Side-chain changes in a nanobody designed against a DUF4440 protein

The target was a DUF4440 domain-containing protein from Granulicella aggregans.

Target sequence: MATHAYDFQPSAAFIEPIRRSELSDHLLDLETMLFDPSVRRDINTVADLLTDDFREFGSSGRVYTKLDILAELSTEQPAMITLSDFTCDLVSPTVALVTYKSFATLDSRSGSQALRSSLWVLKPGDTRYGIGPREGTWQMQFHQGTRI

Starting nanobody, numbered sequentially along the chain: QVQLVESGGGLVQAGGSLRLSCAASGRTFIILLMGWFRQAPGKEREFVAAIRRRNGKTYYADSVKGRFTISRDNAKNTVYLQMNSLKPEDTAVYYCAANWNGIGAFVNAEYYDYWGQGTQVTVSS

The predicted pose of the binder on its target:
């Protein structure tokens, strides 16, 4: 089957197999970016990737707001994190649920794993570019990690 | 800010080869996709090829598949376009482009956030 964008009509609906695969690759890149220590040292990039009402349920039961995340970036200890088993499901044309497993090491002797979920939303504030020519930008609205 | 600078364009006979380079500088860690577009006189800018920075996945326009190869060197923040079996219809200004968070039909120029100045490729018959 033709899988190139020239077959697309990006108007009202995705052509499911191609569009979903491309969105999945993109959101995996964004999730990976948010775990990248170099990105996390650039507060403006992290802020641009989170909605104003972003919340995270941490494995300890603490709820983190966007401001909590941003305030804590300057003092956090960097970790190498890799992702596996990534899935991406569109729950609506502008909302995606991603799930995956993460593996984090601060040193190679004491890795930890978590099941993770995130809700990504397409930024609605510039409708000329949301679904249209730019098709908007994606922001994370919710994240939860569950240590395993 | 991200800046993109192309190089490697020139004049070549049909059937020949050229290699284009695009070096990115600035906040390069935000780039997720880099690619090439081209524009012939009087025509719309058209997609040629793209590559994902993280995993190296490649995409090609049908008109160049089998003849052009895109590659990357992440350590140098550079992408390359190896153009083989060049035809006169490949004559165009070639532009490097990069995307950070827009999603859509990556063949559409409007979904790229950063652009180079372009490099001329001329293929004589």
């Amino acid at each position: 089957m033709a899988t190139h964008a020239y077959d697309f009509q990006p108007s009202a609906a995705f052509i499911e197999p191609i569009r979903r695969s491309e969105l999945s690759d993109h959101l995996l890149d964004l999730e990976t970016m948010l775990f990248d220590p170099s990105v996390r040292r650039d507060i403006n990039t992290v802020a641009d990737l989170l909605t104003d009402d972003f919340r995270e349920f941490g494995s300890s039961g603490r709820v983190y707001t966007k401001l909590d995340i941003l305030a804590e970036l300057s003092t956090e200890q960097p970790a190498m994190i890799t992702l596996s088993d990534f899935t991406c499901d569109l729950v609506s044309p502008t909302v995606a649920l991603v799930t995956y497993k993460s593996f984090a090491t601060l040193d190679s002797r004491s890795g930890s794993q978590a099941l993770r979920s995130s809700l990504w939303v397409l930024k609605p504030g510039d409708t000329r570019y949301g679904i249209g020519p730019r098709e908007g930008t994606w922001q994370m609205q919710f994240h939860q990690g569950t240590r395993i | 800010q991200v800046q993109l600078v192309e190089s490697g364009g020139g004049l070549v006979q049909a059937g020949g080869s050229l290699r284009l380079s695009c070096a990115a500088s600035g906040r390069t860690f935000i780039i997720l996709l880099m690619g090439w577009f081209r524009q012939a006189p009087g025509k719309e800018r058209e997609f040629v090829a793209a590559i994902r920075r993280r995993n190296g996945k490649t995409y090609y326009a049908d008109s160049v598949k089998g003849r052009f190869t895109i590659s990357r060197d992440n350590a140098k923040n550079t992408v390359y376009l190896q153009m083989n079996s060049l035809k006169p219809e490949d004559t165009a200004v070639y532009y490097c482009a990069a995307n950070w968070n827009g999603i859509g039909a990556f063949v559409n120029a409007e979904y790229y956030d950063y652009w180079g100045q372009g490099t001329q490729v001329t293929v004589s018959s």

All structures and binding effects here are model predictions, and experiments might show something different.

The first variant combined R54Q and Y59W in CDR2 with I103R in CDR3, and it ranked lower than the starting design. The binder's R54 had formed a salt bridge with target D29, whereas the neutral glutamine only rested against target T32. The binder's I103 had sat against target L23, H26 and W138, but arginine left this largely hydrophobic patch to pair with target E135. W59 found no lasting partner, and the binder moved. The new salt bridge probably did not repay the losses.

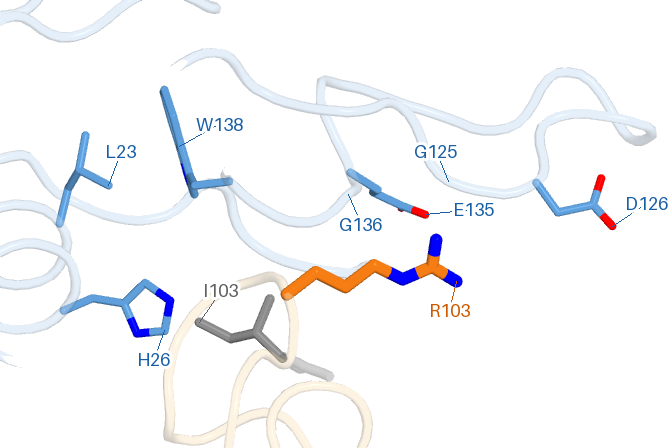
I103R near target L23, H26, E135 and W138, with the old side chain gray, the new one orange and target residues blue. Dashes in these pictures mark polar contacts in a single prediction; only those that persist from model to model count as bonds in the text.

F29Y, I103H, F106R and Y111H together were predicted to improve binding, and this variant became the best design so far. In CDR1, tyrosine kept the ring contacts with target V39 and D42, reached S38 and added a hydrogen bond to D42. In CDR3, H103 hydrogen-bonded to target W138 and, backbone to backbone, to G136. R106 made a salt bridge with target E22, which phenylalanine could only lean against. H111 gave up the tyrosine's hold on target E135. The added polar pairings plausibly outweighed that loss, though no single change could be credited.

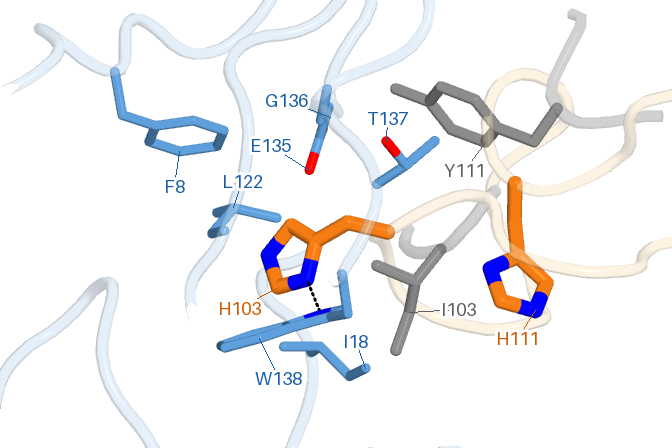
I103H and Y111H, with target I18, L122, E135, G136 and W138.

The calculation disfavored the CDR3 changes W100Q, N101K and A105V. The tryptophan had covered target M33, D48 and L49, and the smaller, polar glutamine held none of them. Lysine kept only a backbone hydrogen bond to target H26, where asparagine had also engaged L30, T137 and W138. V105 remained peripheral, and the binder shifted. Losing the large ring against methionine and leucine was a likely cost.

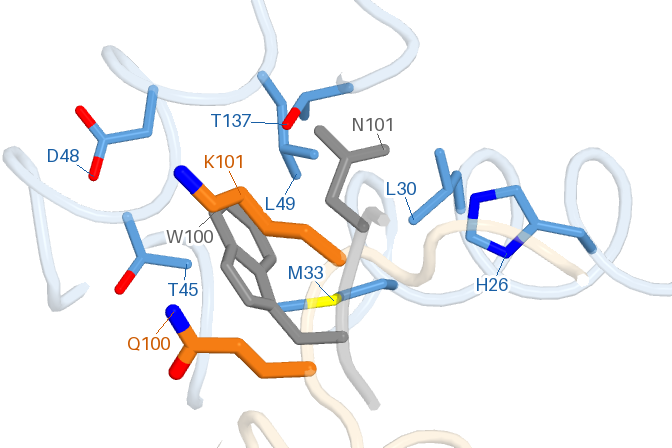
N101K and W100Q, with target H26, L30, M33, D48 and L49.

A variant with R27K, R54Y and Y59F scored below the best design so far. In CDR1, lysine preserved the salt bridge to target D42 but lacked arginine's hydrogen bond to T45. Y54 lay along target D29, T32 and M33, replacing a salt bridge to D36 with a hydrogen bond. F59 stayed clear of the target. Arginine, with its charge and several hydrogen-bond donors, may have suited both acidic sites better.

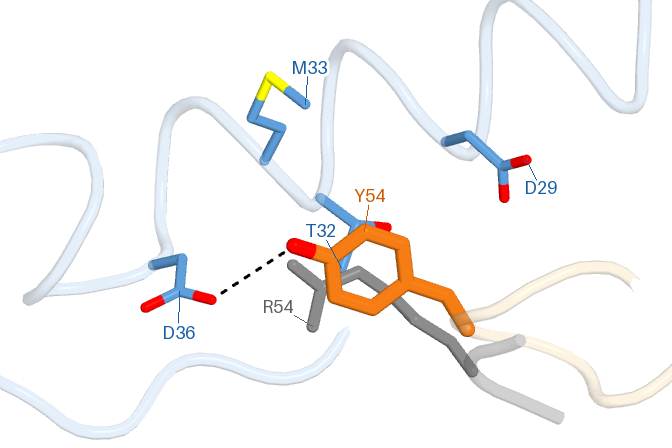
R54Y beside target D29, T32, M33 and D36.

A105R alone ranked about level with the best design so far and was not kept. Alanine had only grazed target E16, P17, I18 and E22. Despite the acidic residues there, arginine gained no salt bridge and came near the like-charged target R134. Meanwhile the binder's R54 switched from target D36 to D29. The added charge apparently brought no net benefit.

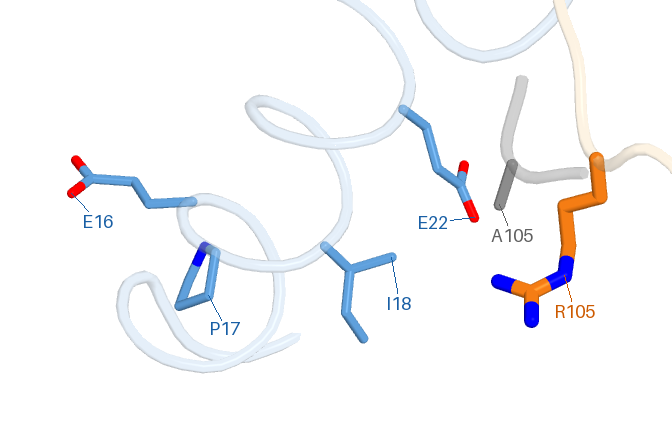
A105R near target E16, P17, I18 and E22.

I30T, N101W and R106G were predicted to impair binding severely. The binder moved, and the new W101 took over target M33, D48 and L49 while its neighbor W100 lost them. The second tryptophan thus only replaced the first, at the expense of asparagine's hydrogen bonds to target H26 and W138. Glycine at 106 also gave up the salt bridge to target E22, while position 30 in CDR1 stayed marginal.

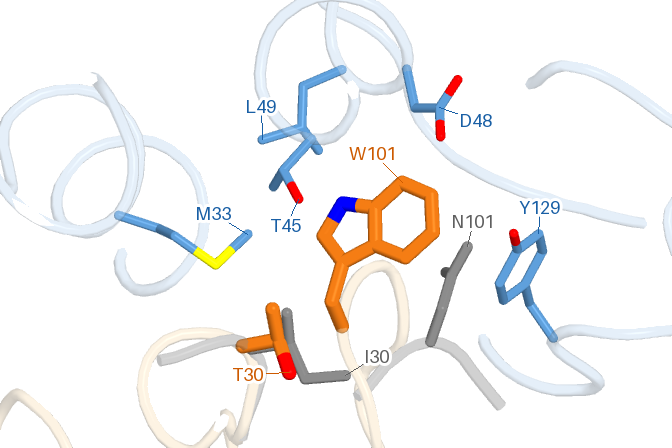
N101W and I30T near target M33, T45, D48 and L49, with the old binder laid onto the new pose.

The CDR3 combination W100E, A105S, R106Y and V107D was expected to hurt. Glutamate abandoned the tryptophan's site, where a negative charge would be poorly matched to target M33, L49 and the acidic D48. Y106 still touched target E22 but could not form a salt bridge, and S105 made little contact. D107 traded valine's contact with target E16 for a salt bridge to R19, which seemingly fell short of compensating.

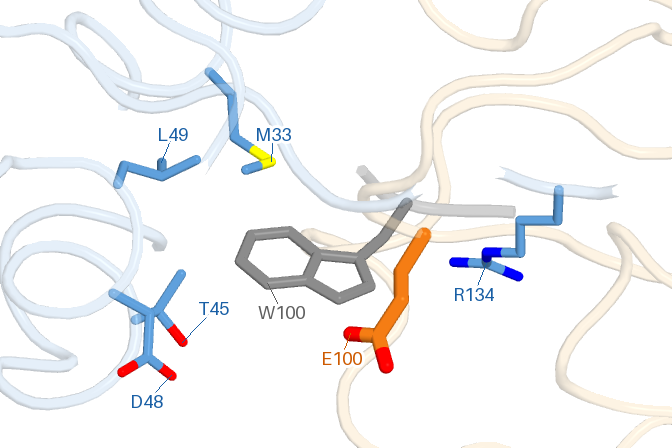
W100E, with target M33, T45, D48 and L49.

G102F, a single change in CDR3, scored above the best design so far and replaced it. Glycine had only skimmed the target, whereas the phenyl ring settled against D126, R128, I131 and G136 in a target loop. The binder repositioned, bringing its W100 against target T45 and costing its N101 the hydrogen bonds to target H26 and W138. Since the change stood alone, the gain belonged to it, most likely because the ring filled space that glycine had left unused.

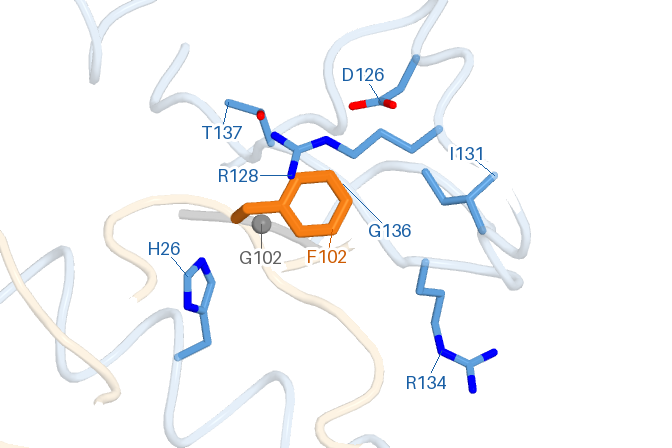
G102F among target D126, R128, I131 and G136.

W100N, E110Q and D113Y, all in CDR3, ranked far lower. Asparagine retained nothing of the tryptophan's broad contact, Q110 let go of target Y129, and Y113 lost the salt bridge that aspartate had made with target R128. The binder shifted, and its F102 also parted from that arginine. CDR3 thus appeared to loosen on both the helical patch and the loop.

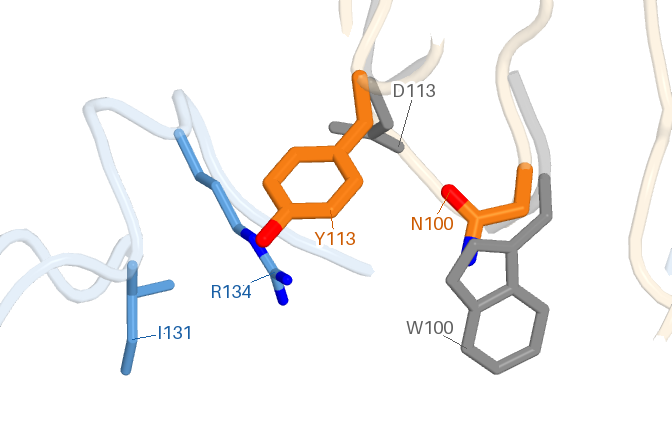
W100N and D113Y, with target I131 and R134 and the old binder laid onto the new pose.

The calculation strongly disfavored Y29I, N101S and F102P. Isoleucine still touched target V39 and D42 but had no hydroxyl to bond with the latter. Proline, which has no aromatic ring and restricts the backbone, left the target loop for I18 and H26 as the binder rearranged. Position 101 made only faint contact before and after, so the other two changes offered the clearer explanation.

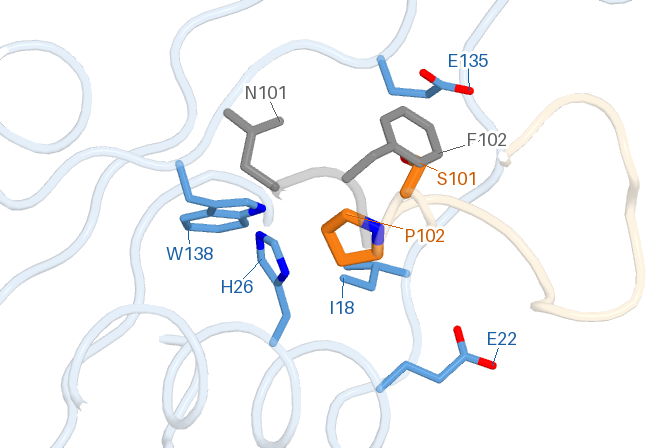
F102P and N101S near target I18, H26 and E135, with the old binder laid onto the new pose.

L32I, H103I and Y112W were expected to help, and the variant carrying them became the best design so far. In CDR1, I32 touched the same target residues as leucine had: D29, L30 and M33. Isoleucine, restored at 103, nestled against target I18, L23 and H26 and kept the backbone hydrogen bond to G136. W112, like the tyrosine, only brushed target R128. The binder's R54 also exchanged target D36 for D29. A better hydrophobic fit at 103 was possible, but these modest differences did not clearly explain the gain.

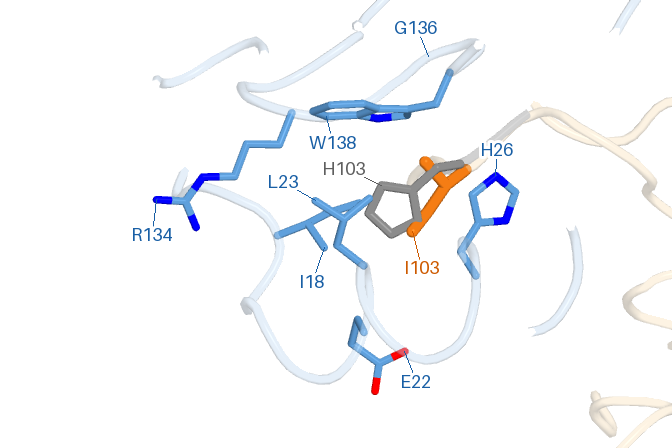
H103I, with target I18, E22, L23, H26 and G136.

A variant with I30G, N101V, F102K and H111S scored far below the new best. Glycine lost isoleucine's contact with target T45, and V101 touched target L49 while losing the backbone hydrogen bond to H26. Lysine kept only target G136 of the phenylalanine's partners, perhaps because a positive charge was unwelcome beside target R128. Serine lacked the hydrogen bond that H111 had by then formed with the backbone of target Y129. In the altered pose, the binder's W100 also slipped off target M33 and T45.

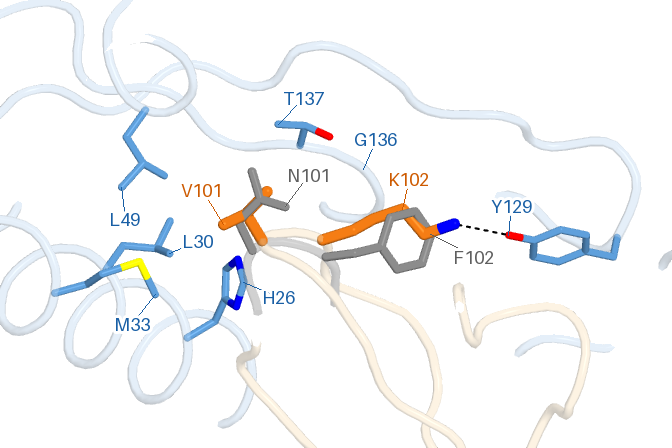
N101V and F102K, with target H26, L49, Y129 and G136.

R54P, N108V and D113S were predicted to weaken binding greatly. Proline still touched target D29 but could not reproduce arginine's salt bridges to D25 and D29. In CDR3, valine exchanged a hydrogen bond to the backbone of target Y129 for contact with I15, and serine lost the charge pairing with target R128. Each change removed a polar link, and the cost may have been cumulative.

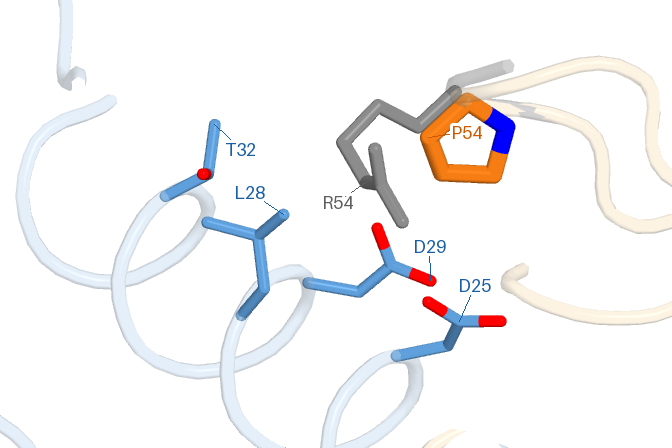
R54P beside target D25, L28, D29 and T32.

Y29V, W100E and F102K also ranked much lower. Valine touched only target D42, without a hydrogen bond. E100 had no stable partner, and K102 lay against target Y129 instead of R128, I131 and G136. All three changes removed an aromatic ring from the interface, which probably left too little closely fitted surface.

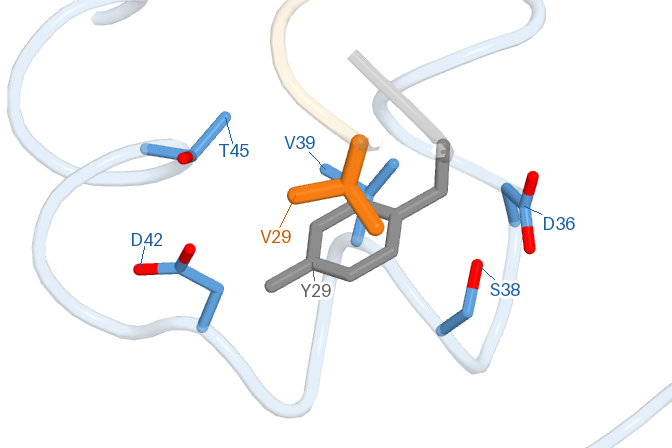
Y29V near target S38, V39 and D42.

W100E, N101L and H111S were expected to hurt substantially. Glutamate again vacated the tryptophan's patch, and L101 reached only target L49 within it while losing the backbone hydrogen bond to H26. S111 lost histidine's grip on target Y129 and I131. A neighboring leucine seemed a poor substitute for the large ring.

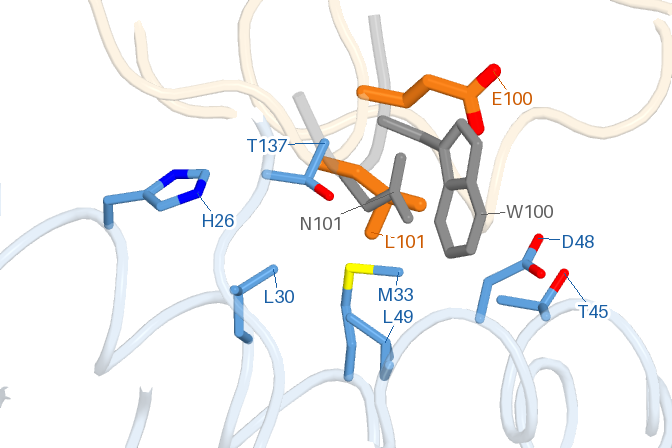
N101L and W100E, with target H26, M33, T45, D48 and L49.

G104L on its own was predicted to impair binding. Like glycine, leucine hardly met target I18 and E135, so its direct contacts did not explain the result. Elsewhere, the binder's N108 lost its hydrogen bond to target Y129, and its D113 lost the salt bridge to target R128. Glycine may have allowed a CDR3 conformation that supported those links.

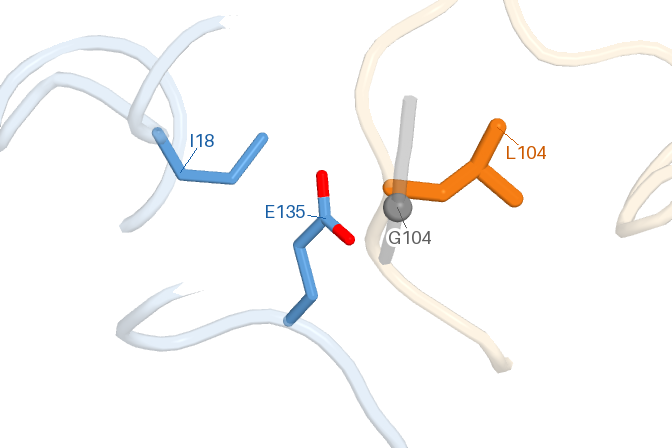
G104L near target I18 and E135.

The best design overall was therefore the one obtained with L32I, H103I and Y112W. It ranked far higher than the start, and its interface was predicted with confidence. It carried F29Y, L32I, G102F, F106R, Y111H and Y112W, with position 103 back at its original isoleucine.

Final sequence: QVQLVESGGGLVQAGGSLRLSCAASGRTYIIILMGWFRQAPGKEREFVAAIRRRNGKTYYADSVKGRFTISRDNAKNTVYLQMNSLKPEDTAVYYCAANWNFIGARVNAEHWDYWGQGTQVTVSS

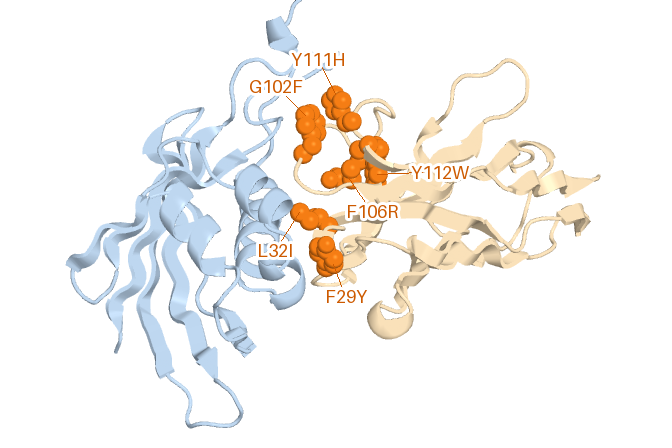
The final complex, with the target pale blue, the binder pale orange and side chains that differ from the start shown as orange spheres.

For this target, the predictions favored a binder with large aromatic side chains in CDR3: W100 against target M33, T45, D48 and L49, and F102 against target R128, I131 and G136. Aliphatic I103 lay against target I18, L23 and H26, and I32 against target L30 and M33. Positive charges at binder positions 52, 54, 57 and 106 complemented the acidic helix bearing target E22, D25 and D29, while the binder's R27 and the hydroxyl of its Y29 engaged target D42. The target loop around R128 and Y129 was matched by a negative charge at binder position 113 and hydrogen-bonding side chains at 108 and 111.

The predictions argued against smaller polar or acidic residues at binder position 100, lysine or proline at 102, leucine in place of G104, and replacing N101 or R54. Only the results for G102F, G104L and the neutral A105R came from single changes, so the other preferences remained inferences from combinations.